Biochemist: How does a binder grip a surface that mixes acidic side chains, exposed backbone and hydrophobic patches? Our target is a relaxase/mobilization nuclease domain-containing protein.

Its sequence is: MKGSVAKTGKSFKNRVDYILKDDHDFICSNMASDYNNVSDLTDEFKAVSSFRQDIKKPVFHAFLSLPKDEKLTDEKWQEIAKDYLKEMNIDIEKHQYICVRHNDTDKEHIHIVANRVGLDGSVWLGQHSAFNTIAACERLEVKHGLTITQGLK

The starting 90-residue minibinder is: MTLEREVEVKDGLYVAGRARREGDTVIINLYRIKDGKEEHIDTLEVKDKDAVKEIKKYAELANKNPDNPKIYYIALMVVIQIIHAFRQAQ

Structure prediction before any mutation:
Amino acid sequence: MKGSVAKTGKSFKNRVDYILKDDHDFICSNMASDYNNVSDLTDEFKAVSSFRQDIKKPVFHAFLSLPKDEKLTDEKWQEIAKDYLKEMNIDIEKHQYICVRHNDTDKEHIHIVANRVGLDGSVWLGQHSAFNTIAACERLEVKHGLTITQGLK
Amino acid sequence: MTLEREVEVKDGLYVAGRARREGDTVIINLYRIKDGKEEHIDTLEVKDKDAVKEIKKYAELANKNPDNPKIYYIALMVVIQIIHAFRQAQ
């Protein structure tokens, strides 16, 4: 499983619109809004990011991709998404997130969008997030019995 | 269907939400609890299509009370958790 992180974003609308614009399957969230409602999801994210208006780039966006022709169940993807956030020290009791699956290529993958501003007004700093995502995916491959993609090279 | 959530604000101060579904509406009663004493602080009527209105209400309350925002943060957390739980049960 290969993980990548987009640049920290300014706009929840743009990021939510991006992950929902094509065919997708809902995997999980901790949000109250309808998972298909871009406007409500955006407003719910922004309500919380407003606690720290000094944080100009509150959008965290990661994608986790399987090797070609590999697939997981919805339940397994839900476990992996939550475990990924835990490995990144993103406390899902405090930080909003939504996870959707895309199948627009020969590699099944999920998108995770999270708020760097927590429900308690705290901030996830996200230092070294690309490196930490690689390390998290190595641990998740072992934990969940996935194909090892981070071999010796 | 009924749900309850309780989250500590600080030092024995809690916000509790007690909710039930009535048709397309979730009725949420919010309480402040201090040393076992309950005070009803709000009743929210959340329709299936308009949950974000109540979330924005409590976020605005937190931002208008910068000296003591934490009770509004926790109230918002309780409201989100309750609405999310009712959506998962559908």

Structural biologist: It uses two helices. The first lies against the target helix bearing D40, D43, E44 and F51. The second also meets F51 and reaches the target loops around A32 and L119. Every structure and binding effect here comes from computation, not experiment.

Biochemist: What is the expected affinity change for a candidate with Y73M and F86Y?

Structural biologist: An increase. Binder M73 keeps the tyrosine's contacts with target F51, D120 and G121, while position 86 makes no lasting contact either way. Flexible methionine may fit better, but the substitutions' effects can't be separated. Both enter the working design, our basis for comparison.

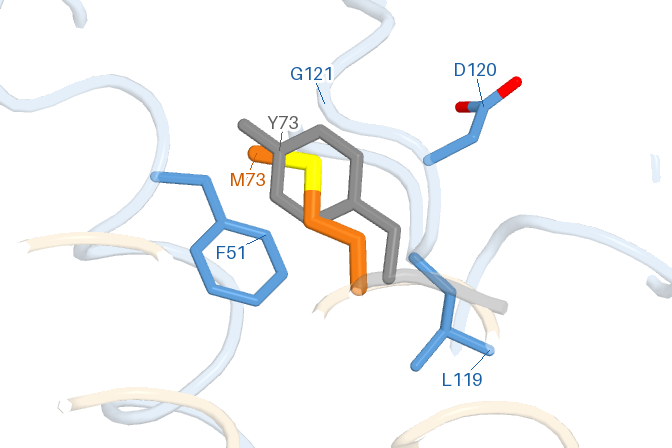
Y73M beside target F51, L119, D120 and G121, with the old side chain gray, the new one orange and target residues blue. Each close-up shows one of several predicted models, with close polar atoms joined by dashes; the description keeps to bonds found in a majority of the models.

Biochemist: Say we add K49M, K70N and I83M. Gain, loss, or no real change in binding?

Structural biologist: A predicted gain. Binder M83 rests against target A32, as isoleucine did. The lysines grazed target A32 and D120, whereas their replacements have no stable partners, and binder P69 now meets D120. The contacts don't single out a cause. All three substitutions carry forward.

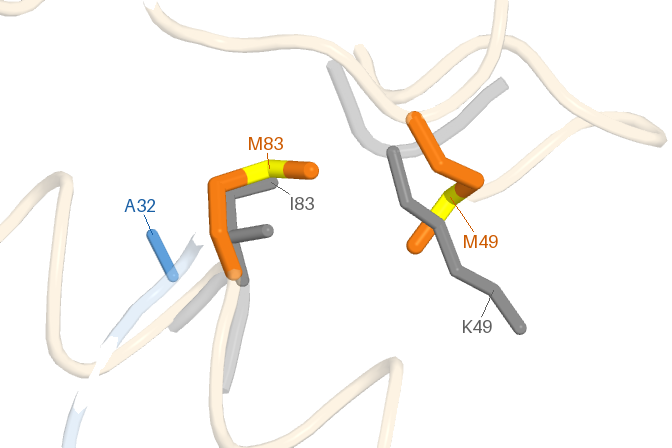
I83M and K49M, shown with target A32.

Biochemist: Is the candidate with V7L and M49K a weaker or stronger partner?

Structural biologist: Much weaker, the predictions suggest. Neither binder position holds a target contact before or after, so the contacts leave this unexplained. The working design stands.

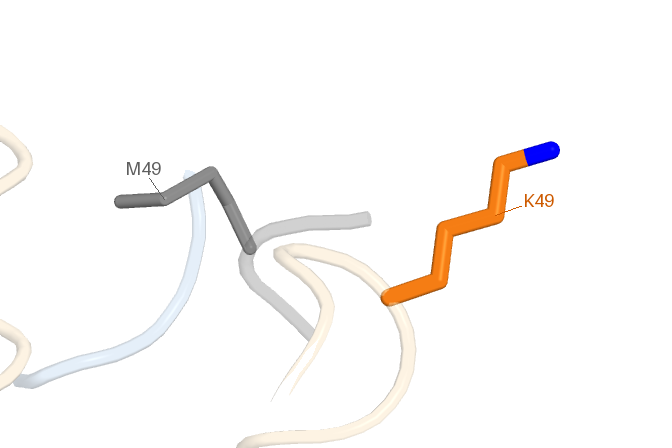
M49K, with the old binder overlaid on the new pose and no target residue near enough to draw.

Biochemist: Is it true that N68K with P69R would leave binding unaffected?

Structural biologist: Yes, essentially, as modelled. Binder position 68 loses its glancing contact with target D120 and G121. Position 69 leaves D120 to lie against target F51 and hydrogen-bond to its backbone, perhaps an even trade. Neither substitution is kept.

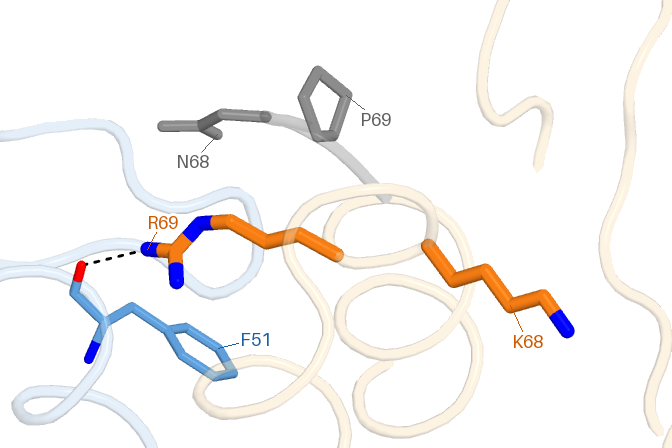
P69R and N68K with target F51, the old binder overlaid on the new pose.

Biochemist: What affinity change is expected from I55W, K56R and H84N?

Structural biologist: A large decrease, with no reliable bound arrangement. In the working design, I55 leans on target E44, K56 forms a salt bridge with target D43, and H84 hydrogen-bonds to the backbone of target S29 and M31. Tryptophan may be too bulky, or asparagine too short, while arginine at least keeps the charge.

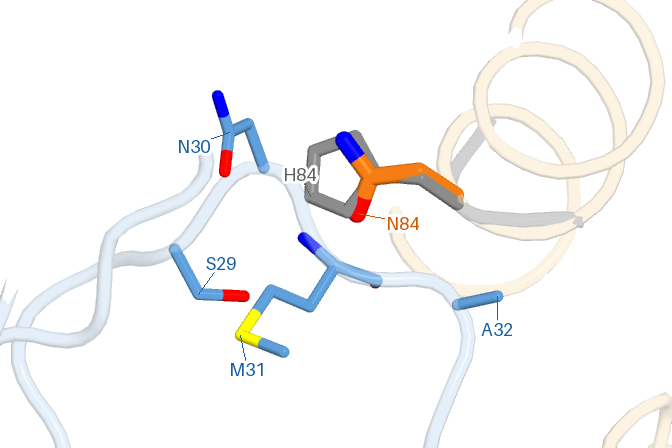
H84N beside target S29, N30, M31 and A32, the variant overlaid on the earlier pose.

Biochemist: Say we combine V7L and P69R. Gain, loss, or no real change?

Structural biologist: No real change is predicted, so neither stays. Binder R69 again trades target D120 for the F51 backbone, and binder R87 gains a salt bridge to target D34. L7 makes no lasting contact. Its tolerance here points to M49K in the earlier loss, without proving it.

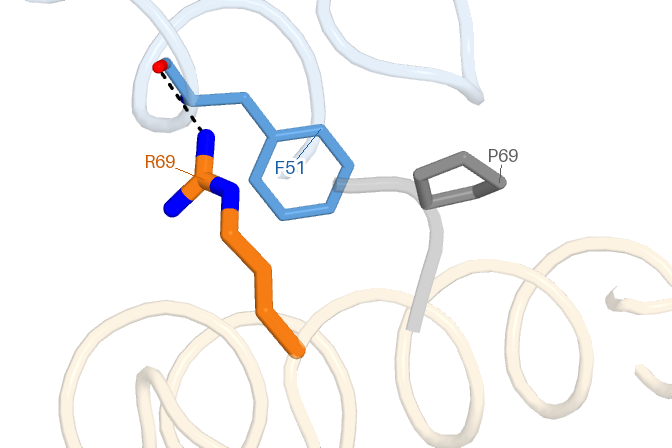
P69R near target F51, with the old binder superimposed on the new pose.

Biochemist: Does P69R with M83V make a weaker or stronger partner?

Structural biologist: Apparently neither, by the computation. Binder R69 makes the same backbone hydrogen bond, and V83 still covers target A32. That small alanine seems content beside several hydrophobic shapes. The working design is unchanged.

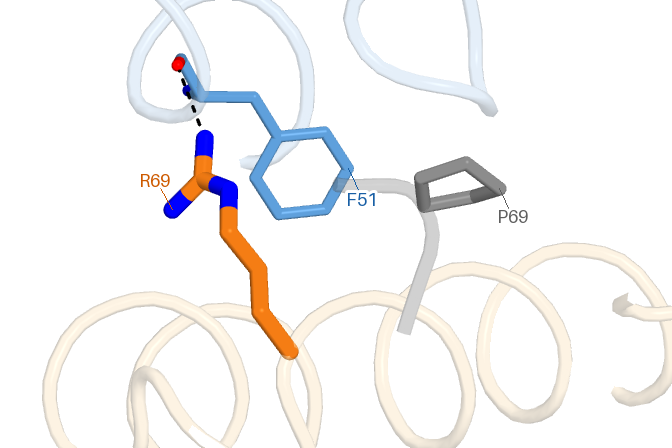
P69R and target F51, with the old binder placed on the new pose.

Biochemist: Would L3I and E6I leave binding unaffected?

Structural biologist: Yes, predicted binding is about the same. Both sit in the binder's first strand and engage the target neither before nor after, which may be why even removing a charge matters little. They aren't retained.

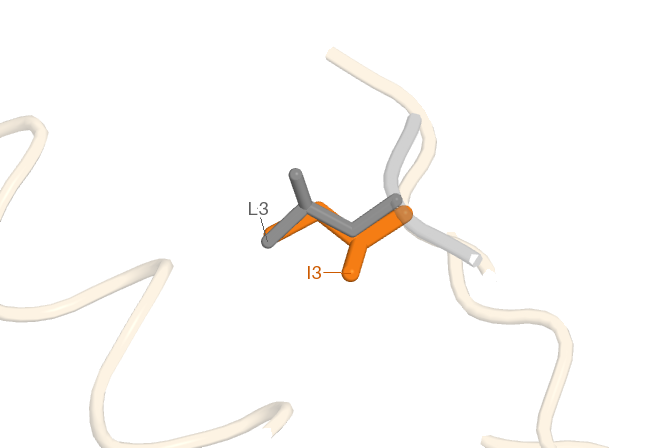
L3I, with no target residue close enough to show.

Biochemist: What is the expected affinity change with R18N and N68K?

Structural biologist: A steep decrease, and the binder's placement becomes uncertain. Its R18, in the second strand, had no regular target partner, and its N68 only brushed target D120 and G121. Since N68K was tolerated alongside P69R, R18N is the likelier cause, possibly through the binder's fold. The contacts don't explain it.

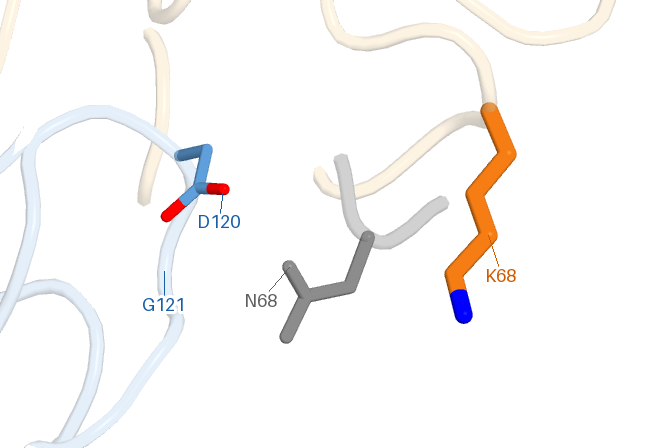
N68K near target D120 and G121, the variant overlaid on the earlier pose.

Biochemist: Suppose we introduce A62E and Q81Y. Gain, loss, or no real change?

Structural biologist: A large computed loss. Binder Q81 only skimmed target E93, whereas Y81 hydrogen-bonds to its backbone and touches target L119. But binder E62 puts a carboxylate where alanine met target F51, and shielding that charge from water is probably costly. Binder P69 and I80 also lose target D120 and A32, respectively. A new hydrogen bond doesn't guarantee a better interface.

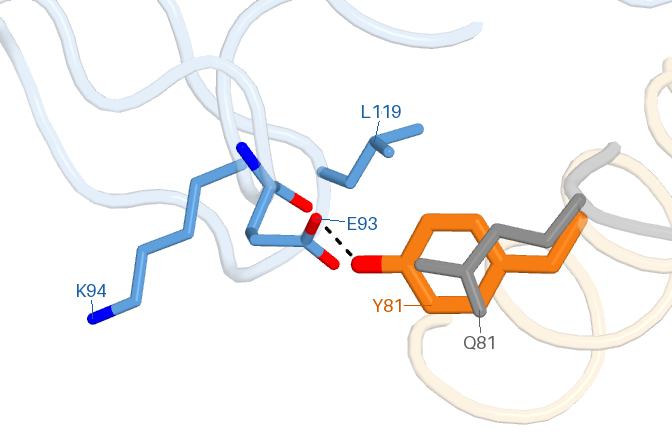
Q81Y with target E93, K94 and L119.

Biochemist: Is a candidate carrying V52A and I55R weaker or stronger?

Structural biologist: Far weaker, it appears from the prediction, with no dependable binding geometry. In the binder's first helix, V52 sat against target D40 and D43, and I55 against target E44. Arginine looks attractive near acids, but acidic side chains also have carbon stems that can support hydrophobic packing. Both substitutions may disturb that fit.

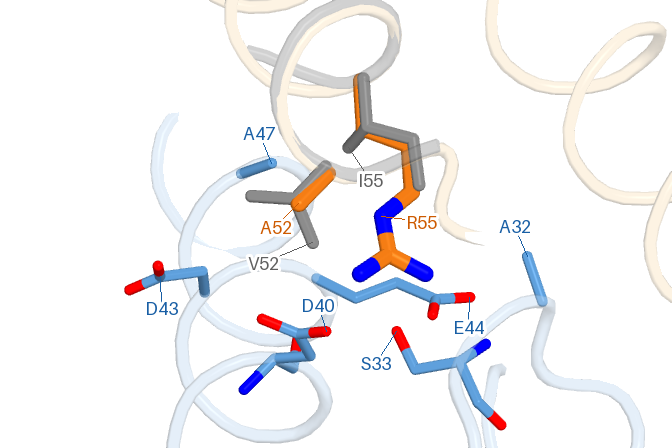
I55R and V52A near target D40, D43, E44 and A47, the variant overlaid on the earlier pose.

Biochemist: Is it true that I55H and L76W would leave binding unaffected?

Structural biologist: No, modelled binding drops sharply, and no convincing complex emerges. Binder I55 met target E44, and binder L76, on the second helix, met target F51. Rigid rings may not fit where those aliphatic side chains did, though either substitution could be responsible.

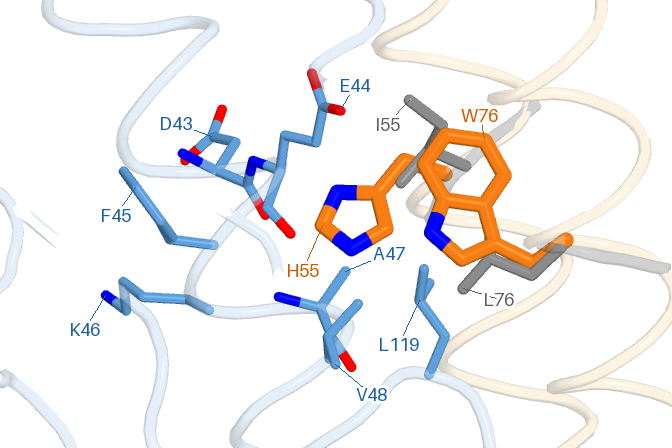
I55H and L76W near target E44, A47, V48 and L119, the variant overlaid on the earlier pose.

Biochemist: What affinity change should we expect from N63E and L76M?

Structural biologist: A large predicted decrease, leaving the new contacts uncertain. Binder N63 hydrogen-bonded to target S50, next to the F51 that binder L76 touches. Glutamate is longer and lacks asparagine's hydrogen-bond donor, while methionine loses leucine's branched shape. Either might unsettle this patch.

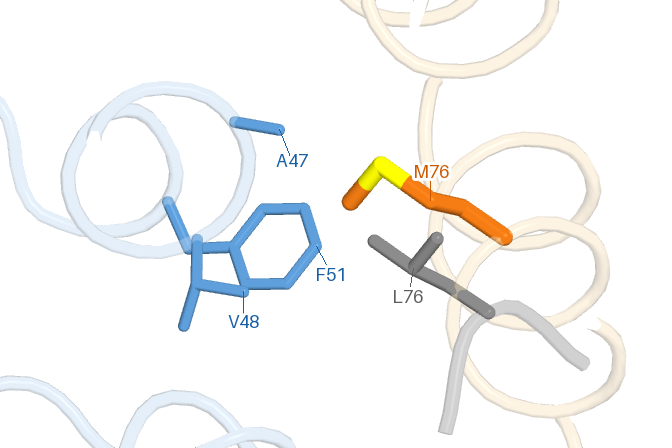
L76M with target A47, V48 and F51.

Biochemist: Say we engineer in N63M and M73I. Gain, loss, or no real change?

Structural biologist: A heavy loss is predicted, again without a trustworthy placement. Methionine can't reproduce binder N63's hydrogen bond to target S50, and branched isoleucine may fit target F51 and D120 less well than binder M73. Both candidates replacing N63 fare badly, which suggests its bond matters, though neither isolates it.

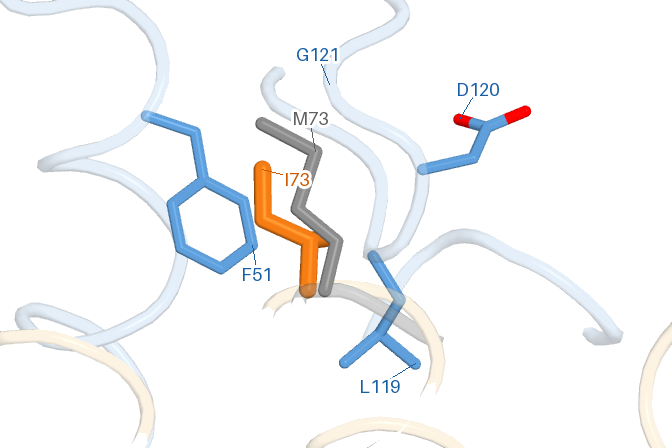
M73I beside target F51, L119, D120 and G121, the variant overlaid on the earlier pose.

Biochemist: Do I55V, K56E and R87K make a weaker or stronger partner?

Structural biologist: Much weaker, as computed. At binder position 56, the salt bridge to target D43 gives way to neighboring negative charges, a likely penalty. The smaller V55 hardly reaches target E44. Binder K87 gains a salt bridge to target D34 but loses arginine's hydrogen bond to the target's A32 backbone. All three could contribute.

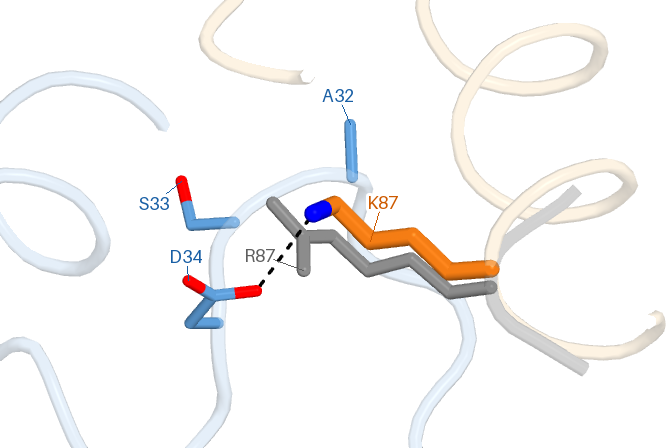
R87K with target A32, S33 and D34.

Biochemist: Which design comes out best overall?

Structural biologist: The working design with K49M, K70N, Y73M, I83M and F86Y. It is predicted to bind far better than the start, with a confidently modelled interface.

Its sequence is: MTLEREVEVKDGLYVAGRARREGDTVIINLYRIKDGKEEHIDTLEVKDMDAVKEIKKYAELANKNPDNPNIYMIALMVVIQIMHAYRQAQ

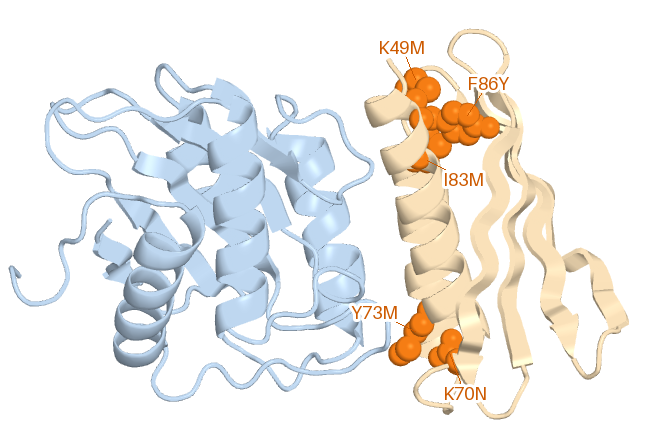
The final complex, with the target pale blue, the binder pale orange and side chains that differ from the start as orange spheres.

Biochemist: So what does this target want from a binder?

Structural biologist: The predictions favor compact hydrophobic side chains along the binder's first helix: V52 and I55 against the target's acidic stretch, A59 against target A47, and A62 against target F51. They are joined by positive K56 opposite target D43 and the neutral amide of N63 at target S50.

On the second helix, they favor nonpolar M73, L76 and M77 around target F51 and L119, with I80 and M83 near target A32, while H84 and R87 hydrogen-bond to the target's loop backbone. Binder positions 69 and 83 appear to allow some variety.

They disfavor negative charge facing target D43 or F51, rings at binder positions 55 and 76, shrinking the side chains at 52 and 55, and giving up the hydrogen bonds. Binder R18 and M49 also seem worth keeping despite lacking direct contacts. Because the substitutions came in groups, each of these preferences remains an inference.